Mutating a minibinder against an OmpA family protein

The target is an OmpA family protein from Flavobacteriaceae, possibly a single domain of the full protein. The site combines a helix face with a neighboring strand and nearby loops, including the start of the chain. The binder is a 68-residue minibinder. All structures and binding changes here are computed, and none has been confirmed by measurement.

Target sequence: MNDFAKSILFDTGKSTIKQVSFGTLASIKSVMNEYPFAKFRIEGHTDSTGSLATNERLSKERAAAVKDYLIANGVDASRLESEGFGPSRPVADNKTAAGRAQNRRTEVVVIK

Starting binder: PIPSPAALARNPEYLQYVLRRRITRHNIREYRRNGREPPPGAENPPDLIPPPGLPEPPLTPEELADDQ

Backbone model:
Amino acid sequence: MNDFAKSILFDTGKSTIKQVSFGTLASIKSVMNEYPFAKFRIEGHTDSTGSLATNERLSKERAAAVKDYLIANGVDASRLESEGFGPSRPVADNKTAAGRAQNRRTEVVVIK
Amino acid sequence: PIPSPAALARNPEYLQYVLRRRITRHNIREYRRNGREPPPGAENPPDLIPPPGLPEPPLTPEELADDQ
């Protein structure tokens, strides 16, 4: 299937960042260090499976976990926000497994 | 006209592209480091869209060492 993921990964139903994602986070931190005046929002997203309430909570917790990781690794807290959107912002078709995998994502968005 | 480096550093669309390209290149490097060839098109995922009229970001020292 499509195993070339570029998203920050979590175990199913969990908000603990998988170890395979720490290289991606180092790349993100490197960009944040290169552009010290920029501000970012960590945005969590789920696919459309499961309850809305669970997906909203999970996406929020995952975004916060990434934000907390970056702060613990030296990024100024004033430069970071986090927000969860649950399934409300799909980028692919939730009716296919490949589309749901794309929707299960945590993004780093430049806000300023 | 091409914006100055200072203007680019404060352009959110440019920085978003820098960030996404950095992640894309990291993932390809890790795939190859693990002895695998990335699928065709991996260098240009759908969300990696160059902002119109802006230059490509320079390569990092680590990316330059990868031989391009």
């Amino acid at each position: 299937m499509n195993d070339f993921a570029k998203s920050i990964l979590f175990d199913t139903g969990k908000s603990t960042i998988k170890q395979v994602s720490f290289g991606t986070l180092a790349s993100i931190k490197s960009v944040m260090n290169e552009y010290p005046f920029a501000k970012f929002r960590i945005e969590g997203h789920t696919d459309s499976t499961g309850s809305l309430a669970t997906n909203e909570r999970l996406s929020k917790e995952r975004a916060a976990a990434v934000k907390d990781y970056l702060i613990a690794n030296g990024v100024d807290a004033s430069r970071l926000e986090s927000e969860g959107f649950g399934p409300s912002r799909p980028v692919a078709d939730n009716k296919t497994a490949a589309g749901r995998a794309q929707n299960r994502r945590t993004e780093v968005v430049v806000i300023k | 006209p091409i914006p100055s480096p200072a203007a680019l550093a404060r352009n959110p669309e440019y920085l978003q592209y820098v960030l996404r390209r950095r992640i894309t290149r990291h993932n390809i490097r890790e795939y190859r480091r693990n002895g695998r060839e990335p699928p065709p098109g991996a260098e240009n995922p759908p969300d990696l869209i160059p902002p119109p009229g802006l230059p490509e970001p320079p390569l990092t020292p680590e990316e330059l060492a990868d031989d391009q």

The binder's second helix makes most of the starting interface. Its L15, V18, L19 and I23 cover a largely nonpolar patch that includes target I28, V31, Y35, V108 and V110. Binder Q16 hydrogen bonds to the target strand, R22 pairs with target E34, and several later residues gather around target F4. Each step mutates the best design so far, called the reference, and is compared with it.

In the first step, I23F within the binder's second helix is predicted to disfavor binding. Isoleucine sits against target T24 and I28, whereas phenylalanine lies against target S27 and I28. Elsewhere, binder L19 loses target I28, and binder I28 and Y31 both lose target F4. The ring may be too bulky to fit without disturbing its neighbors. The starting design remains the reference.

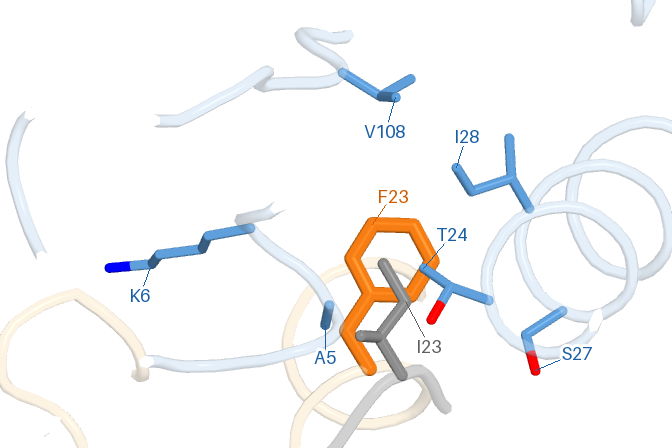
I23F near target T24, S27 and I28, with the old side chain in gray, the new one in orange and target residues in blue. Only one of the repeated predictions is pictured each time, with dashes for its possible hydrogen bonds; a bond that most other predictions lack is treated as absent in the text.

For Q16S+N27M+I28Q, predicted affinity falls far below the reference. The binder adopts a different pose. Glutamine 16 hydrogen bonds to the backbone of target V108 and V110, but the shorter serine only grazes target S27 and V31. Binder positions 27 and 28 both leave target F4, with methionine landing on target F37 and glutamine finding no stable partner. Losing the anchor to the strand could explain the move, though the three mutations cannot be separated. None is kept.

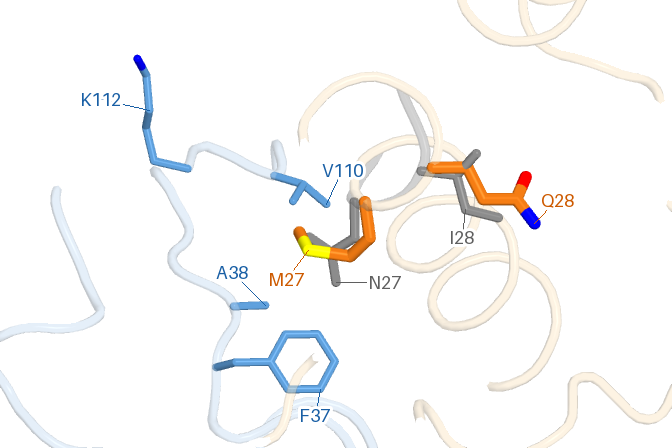
N27M+I28Q near target F37, A38, V110 and K112, with the old binder laid onto the new pose.

Next comes V18Y, whose modelled binding is stronger than the reference's. Valine reaches only target V31. Tyrosine keeps that contact, extends to target E34 and Y35, and hydrogen bonds to E34. A ring with a polar tip plausibly suits this spot, where nonpolar surface meets a charged residue. Binder N27 also gains a hydrogen bond to target T24, while P12 loses target K112 and D47 comes near the like-charged target E107. V18Y becomes the reference.

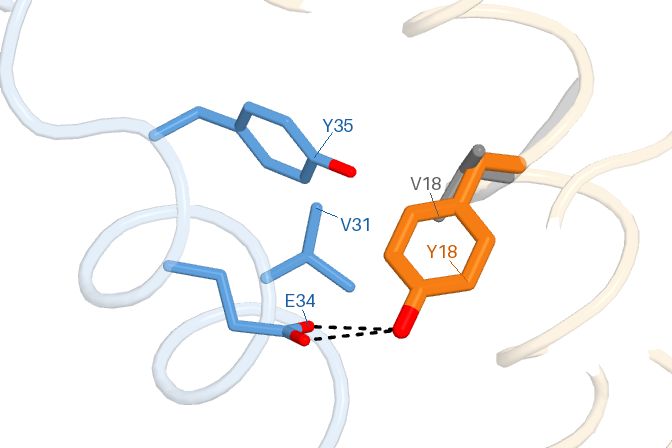
V18Y beside target V31, E34 and Y35.

P12L seems, in the prediction, to diminish affinity greatly. Binder P12 only brushes target V110 and K112, yet with leucine the binder cannot be placed reliably. Such light contacts do not explain the loss. Proline restricts the backbone and often suits the start of a helix, so it may be shaping the binder itself. The proline stays.

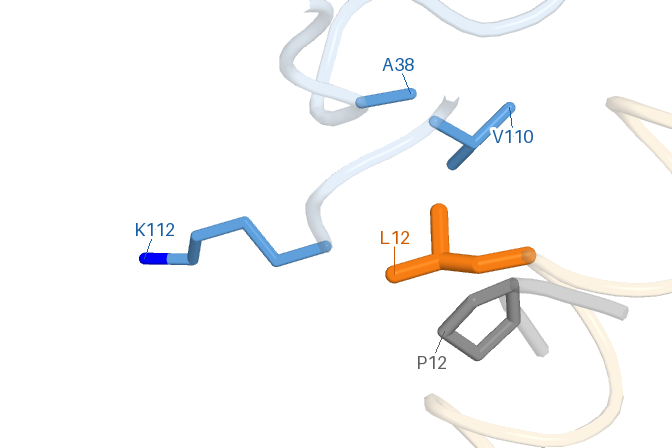
P12L near target A38, V110 and K112, with the variant laid onto the earlier design's pose.

Together, I28V+A42K+D47Q are predicted to disfavor binding. Binder I28 rests on target F4, a contact the shorter valine does not hold, while loop position 42 touches F4 as either alanine or lysine. The neutral glutamine at 47 escapes the like charge of target E107 but gives up a salt bridge to target K6. Either lost contact could contribute, and the reference is unchanged.

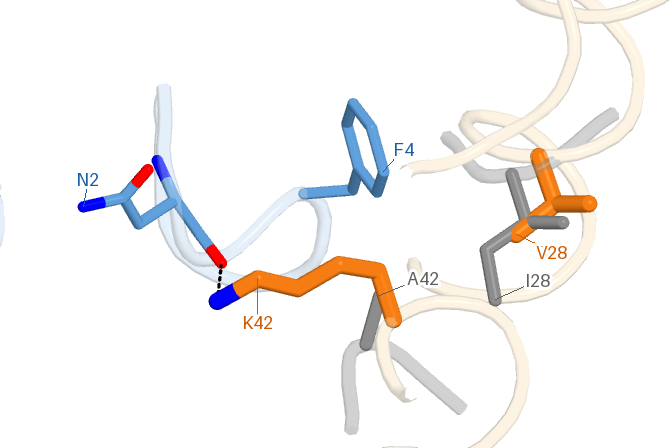
A42K+I28V near target N2 and F4.

With L15I+Y18H+I23L, predicted affinity improves over the reference. Isoleucine 15 keeps leucine's contacts with target Y35 and V110 and adds target F40. Histidine 18 gives up target V31 and E34, staying against target Y35 and hydrogen bonding to it. Leucine 23 keeps target I28 but leaves T24. Binder Y14 now meets target Y35 and R22 meets target S27, while N27 loses its bond to target T24 and D47 is no longer near target E107. These modest changes in shape may seat the helix better, but no single one can take the credit. All three carry forward as the new reference.

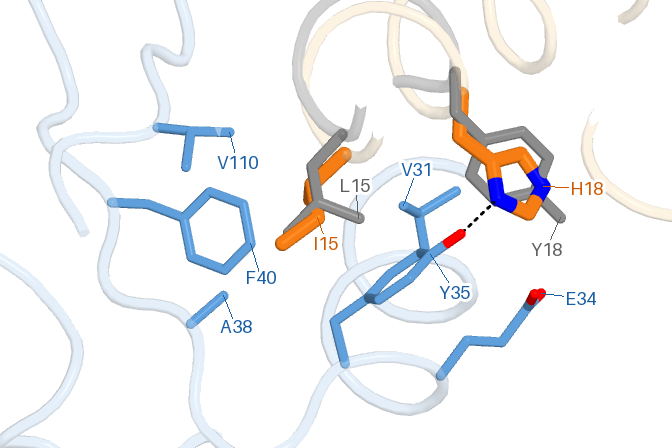
L15I+Y18H among target V31, E34, Y35, F40 and V110.

The L23F variant is computed to bind more weakly than this reference. Leucine lies against target I28, whereas phenylalanine turns toward the more polar target K6, S7 and T24. Binder L19 gains target F40, but N27 stops resting on target A5. Phenylalanine has now fared worse than both isoleucine and leucine here, which suggests a space better suited to a medium aliphatic side chain. Leucine is retained.

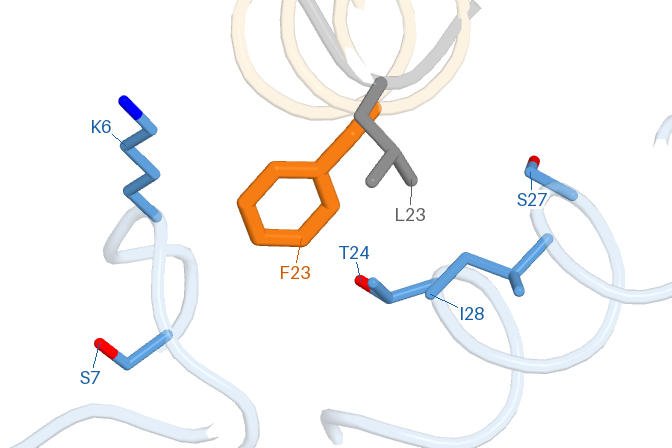
L23F among target K6, S7, T24, S27 and I28.

R22I appears to diminish modelled affinity sharply. Arginine does several jobs on the target helix: it lies along S27 and V31, hydrogen bonds to S30 and forms a salt bridge with E34. Isoleucine keeps only the V31 contact. New contacts from binder P12 to target K112 and from binder E62 to target S27 apparently cannot replace a long chain with a charged tip. The mutation is dropped.

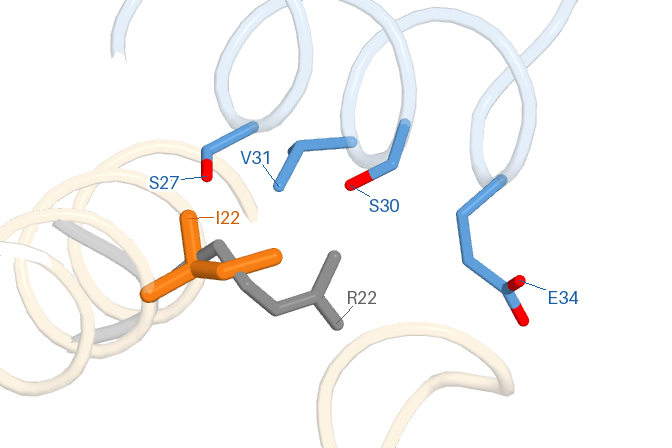
R22I facing target S27, S30, V31 and E34.

Introducing A9W+I15W+L19W is predicted to disfavor binding strongly. No dependable bound arrangement emerges. In the reference, binder A9 just skims target Y35, but I15 and L19 fill the nonpolar center, with L19 against target I28, V31 and V108. Tryptophans there probably overfill the interface, although the effect of each is unknown. The reference stands.

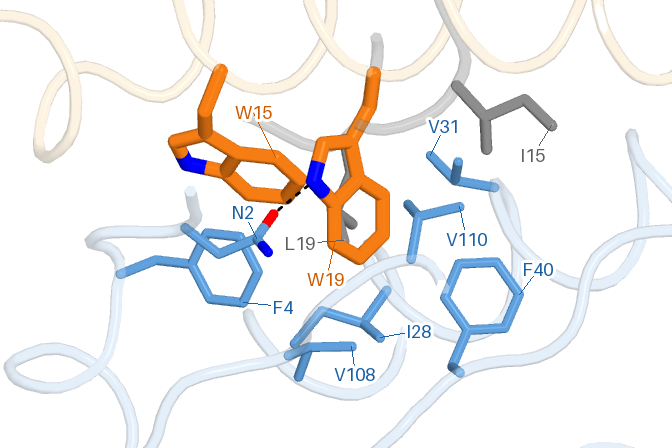
L19W+I15W with target I28, V31, F40, V108 and V110.

For A9Y+H18W+Y31L, expected affinity is far below that of the reference. Again the binder's position is uncertain, so there are no new contacts to interpret. The mutations enlarge binder A9 beside target Y35, replace the histidine that hydrogen bonds to that same tyrosine, and remove the ring that covers target M1 and F4. Crowding around target Y35 is one possible cause. All three are discarded.

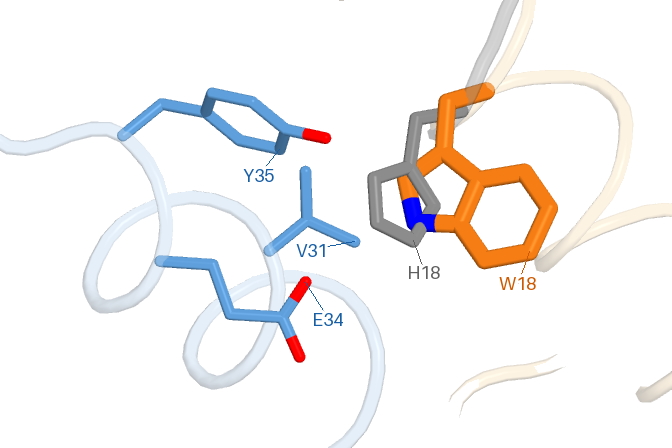
H18W near target V31, E34 and Y35.

Y31H is the next variant, and its predicted binding is on par with the reference. Histidine does not hold the tyrosine's contacts with target M1 and F4, and binder E30 also leaves F4. However, binder I28 and P39 pick up F4, and H26 settles against target S27. The binder seems able to cover this target phenylalanine in more than one way. With no clear gain, the reference keeps Y31.

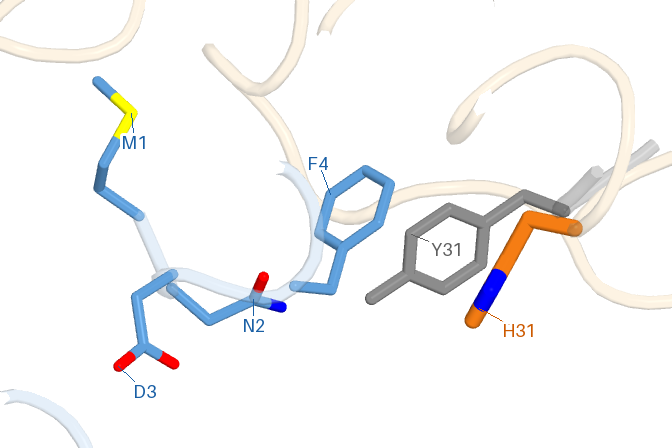
Y31H beside target M1, N2, D3 and F4.

R10Y+N27H+R36S seems to diminish affinity in the model. Tyrosine 10 touches target F37 as arginine does, and serine 36 gives up only faint contact with target M1 and F4. Binder N27 hydrogen bonds to target D3 and the backbone of target A5, and histidine keeps only the bond to D3. Binder D47 also loses its salt bridge to target K6, and P12 shifts from target V110 to K112. A looser polar grip on the start of the target chain may be responsible. The set is not adopted.

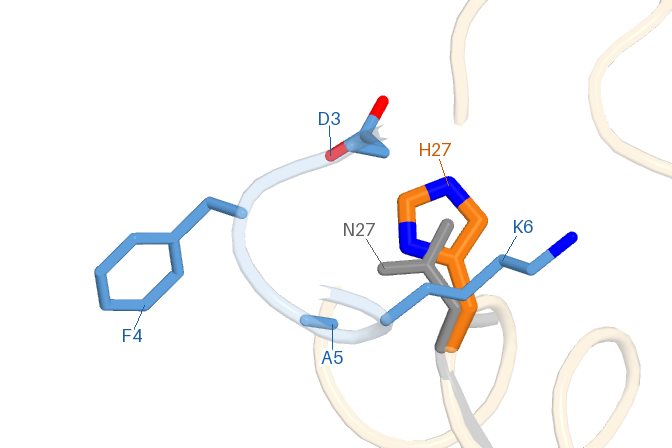
N27H beside target D3, F4, A5 and K6.

The combination A9V+N27L+P57F is predicted to disfavor binding by a wide margin. Valine 9 makes firmer contact with target Y35 than alanine, while phenylalanine 57, like the proline it replaces, hardly reaches the target. Leucine 27 lies against target F4 and A5, but its side chain cannot make the asparagine's hydrogen bonds. That trade is the most visible suspect, though losing a loop proline could also matter. The reference holds.

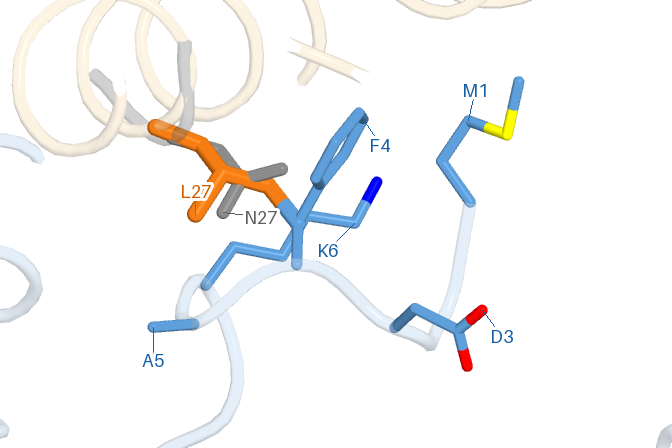
N27L with target D3, F4, A5 and K6.

With H18W alone, computed affinity drops far below the reference. Tryptophan still touches target Y35 but loses the hydrogen bond, and binder R22 loses its salt bridge to target E34. Since tyrosine improved on valine here, a ring as such is not the problem. The larger double ring probably cannot place its polar group usefully and disturbs the nearby arginine. This mutation could also account for much of the earlier A9Y+H18W+Y31L result. Histidine stays.

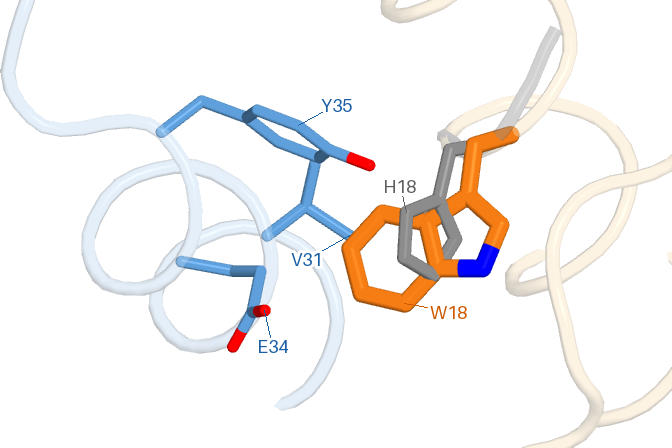
H18W alongside target V31, E34 and Y35.

The L8A+R10P+D47S variant is expected to bind far more weakly than the reference. Binder position 8 loses its slight contact with target Y35, position 10 leaves target F37, and position 47 loses the salt bridge to target K6. The pose shifts, with binder P12 gaining target K112 as N27 parts from target A5 and E30 from target F4. Proline may distort the first helix, but both ends of the interface change at once, so the cause is unresolved. Nothing carries forward.

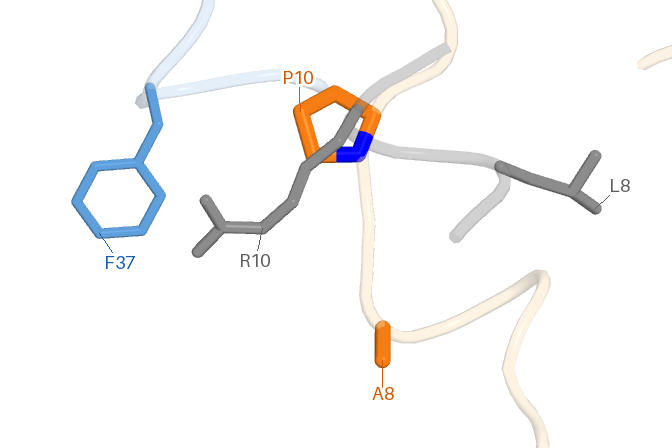
R10P+L8A near target F37.

P12A+Y14T+Y31F appears to diminish predicted affinity greatly. The model finds no convincing placement for the binder. In the reference, these positions touch target V110, Y35, and M1 and F4, respectively. Position 31 tolerates histidine, so suspicion falls more on the loss of the Y14 ring and of P12, where leucine also fared badly. The reference is unchanged.

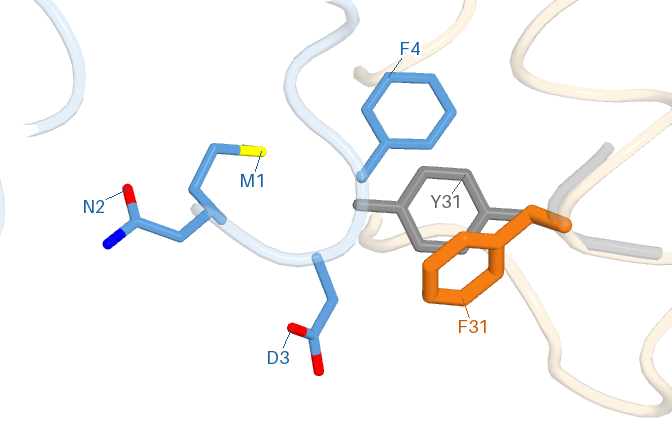
Y31F beside target M1, N2, D3 and F4.

Taken together, R10F+Q16N+N27D are predicted to disfavor binding heavily. Phenylalanine 10 maintains contact with target F37. Asparagine 16, one carbon shorter than glutamine, bonds to the backbone of target V110 but no longer to V108. Aspartate 27 keeps its bond to target A5 but loses target K6 and D3, whose negative charge it now shares. Binder H26 gains contact with target S27. Shorter reach and charge repulsion are both plausible costs, and the set is dropped.

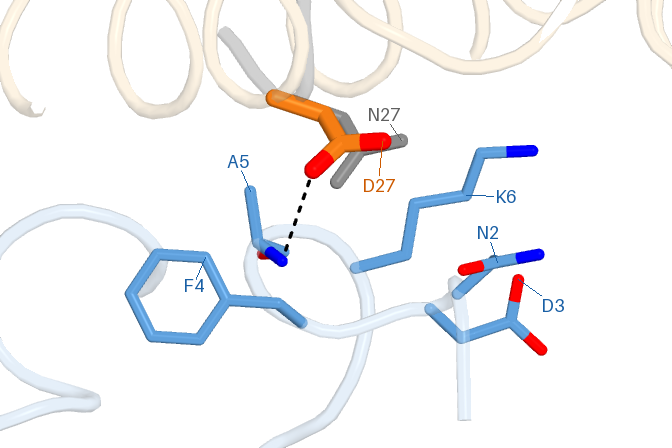
N27D among target D3, F4, A5 and K6.

For R10I+R22K+P45Y, modelled affinity is far lower than the reference's. Isoleucine 10 loses target F37, and binder P12 loses target V110, while tyrosine 45 reaches target M1 where proline only grazed target K6. Lysine 22 preserves the contacts with target S27, S30 and V31 but not the salt bridge to E34. Positive charge alone may be insufficient without arginine's longer, broader tip, though the other mutations could share the blame. The reference is kept.

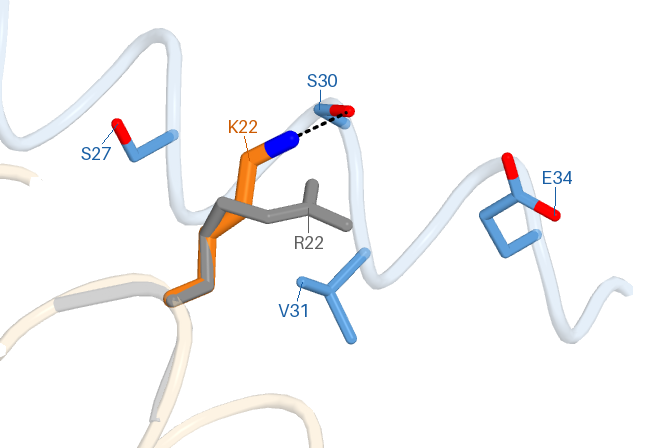
R22K facing target S27, S30, V31 and E34.

The best design overall carries L15I+V18H+I23L relative to the start. It is predicted to bind far better than the starting binder, and its interface is modelled with confidence.

Final binder: PIPSPAALARNPEYIQYHLRRRLTRHNIREYRRNGREPPPGAENPPDLIPPPGLPEPPLTPEELADDQ

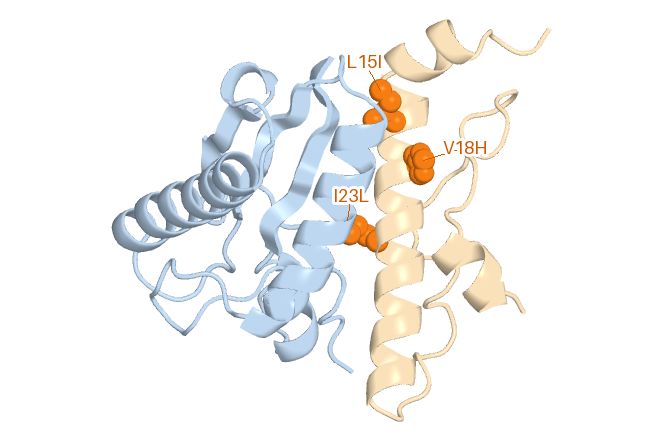
The whole final complex, with the target in pale blue, the binder in pale orange and side chains that differ from the start as orange spheres.

For this target, the predictions favor a helix with medium aliphatic side chains at binder positions 15, 19 and 23, covering target I28, V31, F40, V108 and V110. Beside target Y35, they favor Y14 and a single ring that can hydrogen bond at position 18, either tyrosine or histidine. Arginine at 22 suits target S30 and E34, and proline at 12 is worth keeping despite its light contact.

The predictions also favor glutamine at 16 for the strand backbone, asparagine at 27 for target D3 and A5, and aspartate at 47 for target K6, although these were only changed alongside other residues. Position 31 has some freedom. The changes to avoid are phenylalanine at 23, tryptophan at 18 and probably in the nonpolar center, and swaps that give up the polar anchors around that center.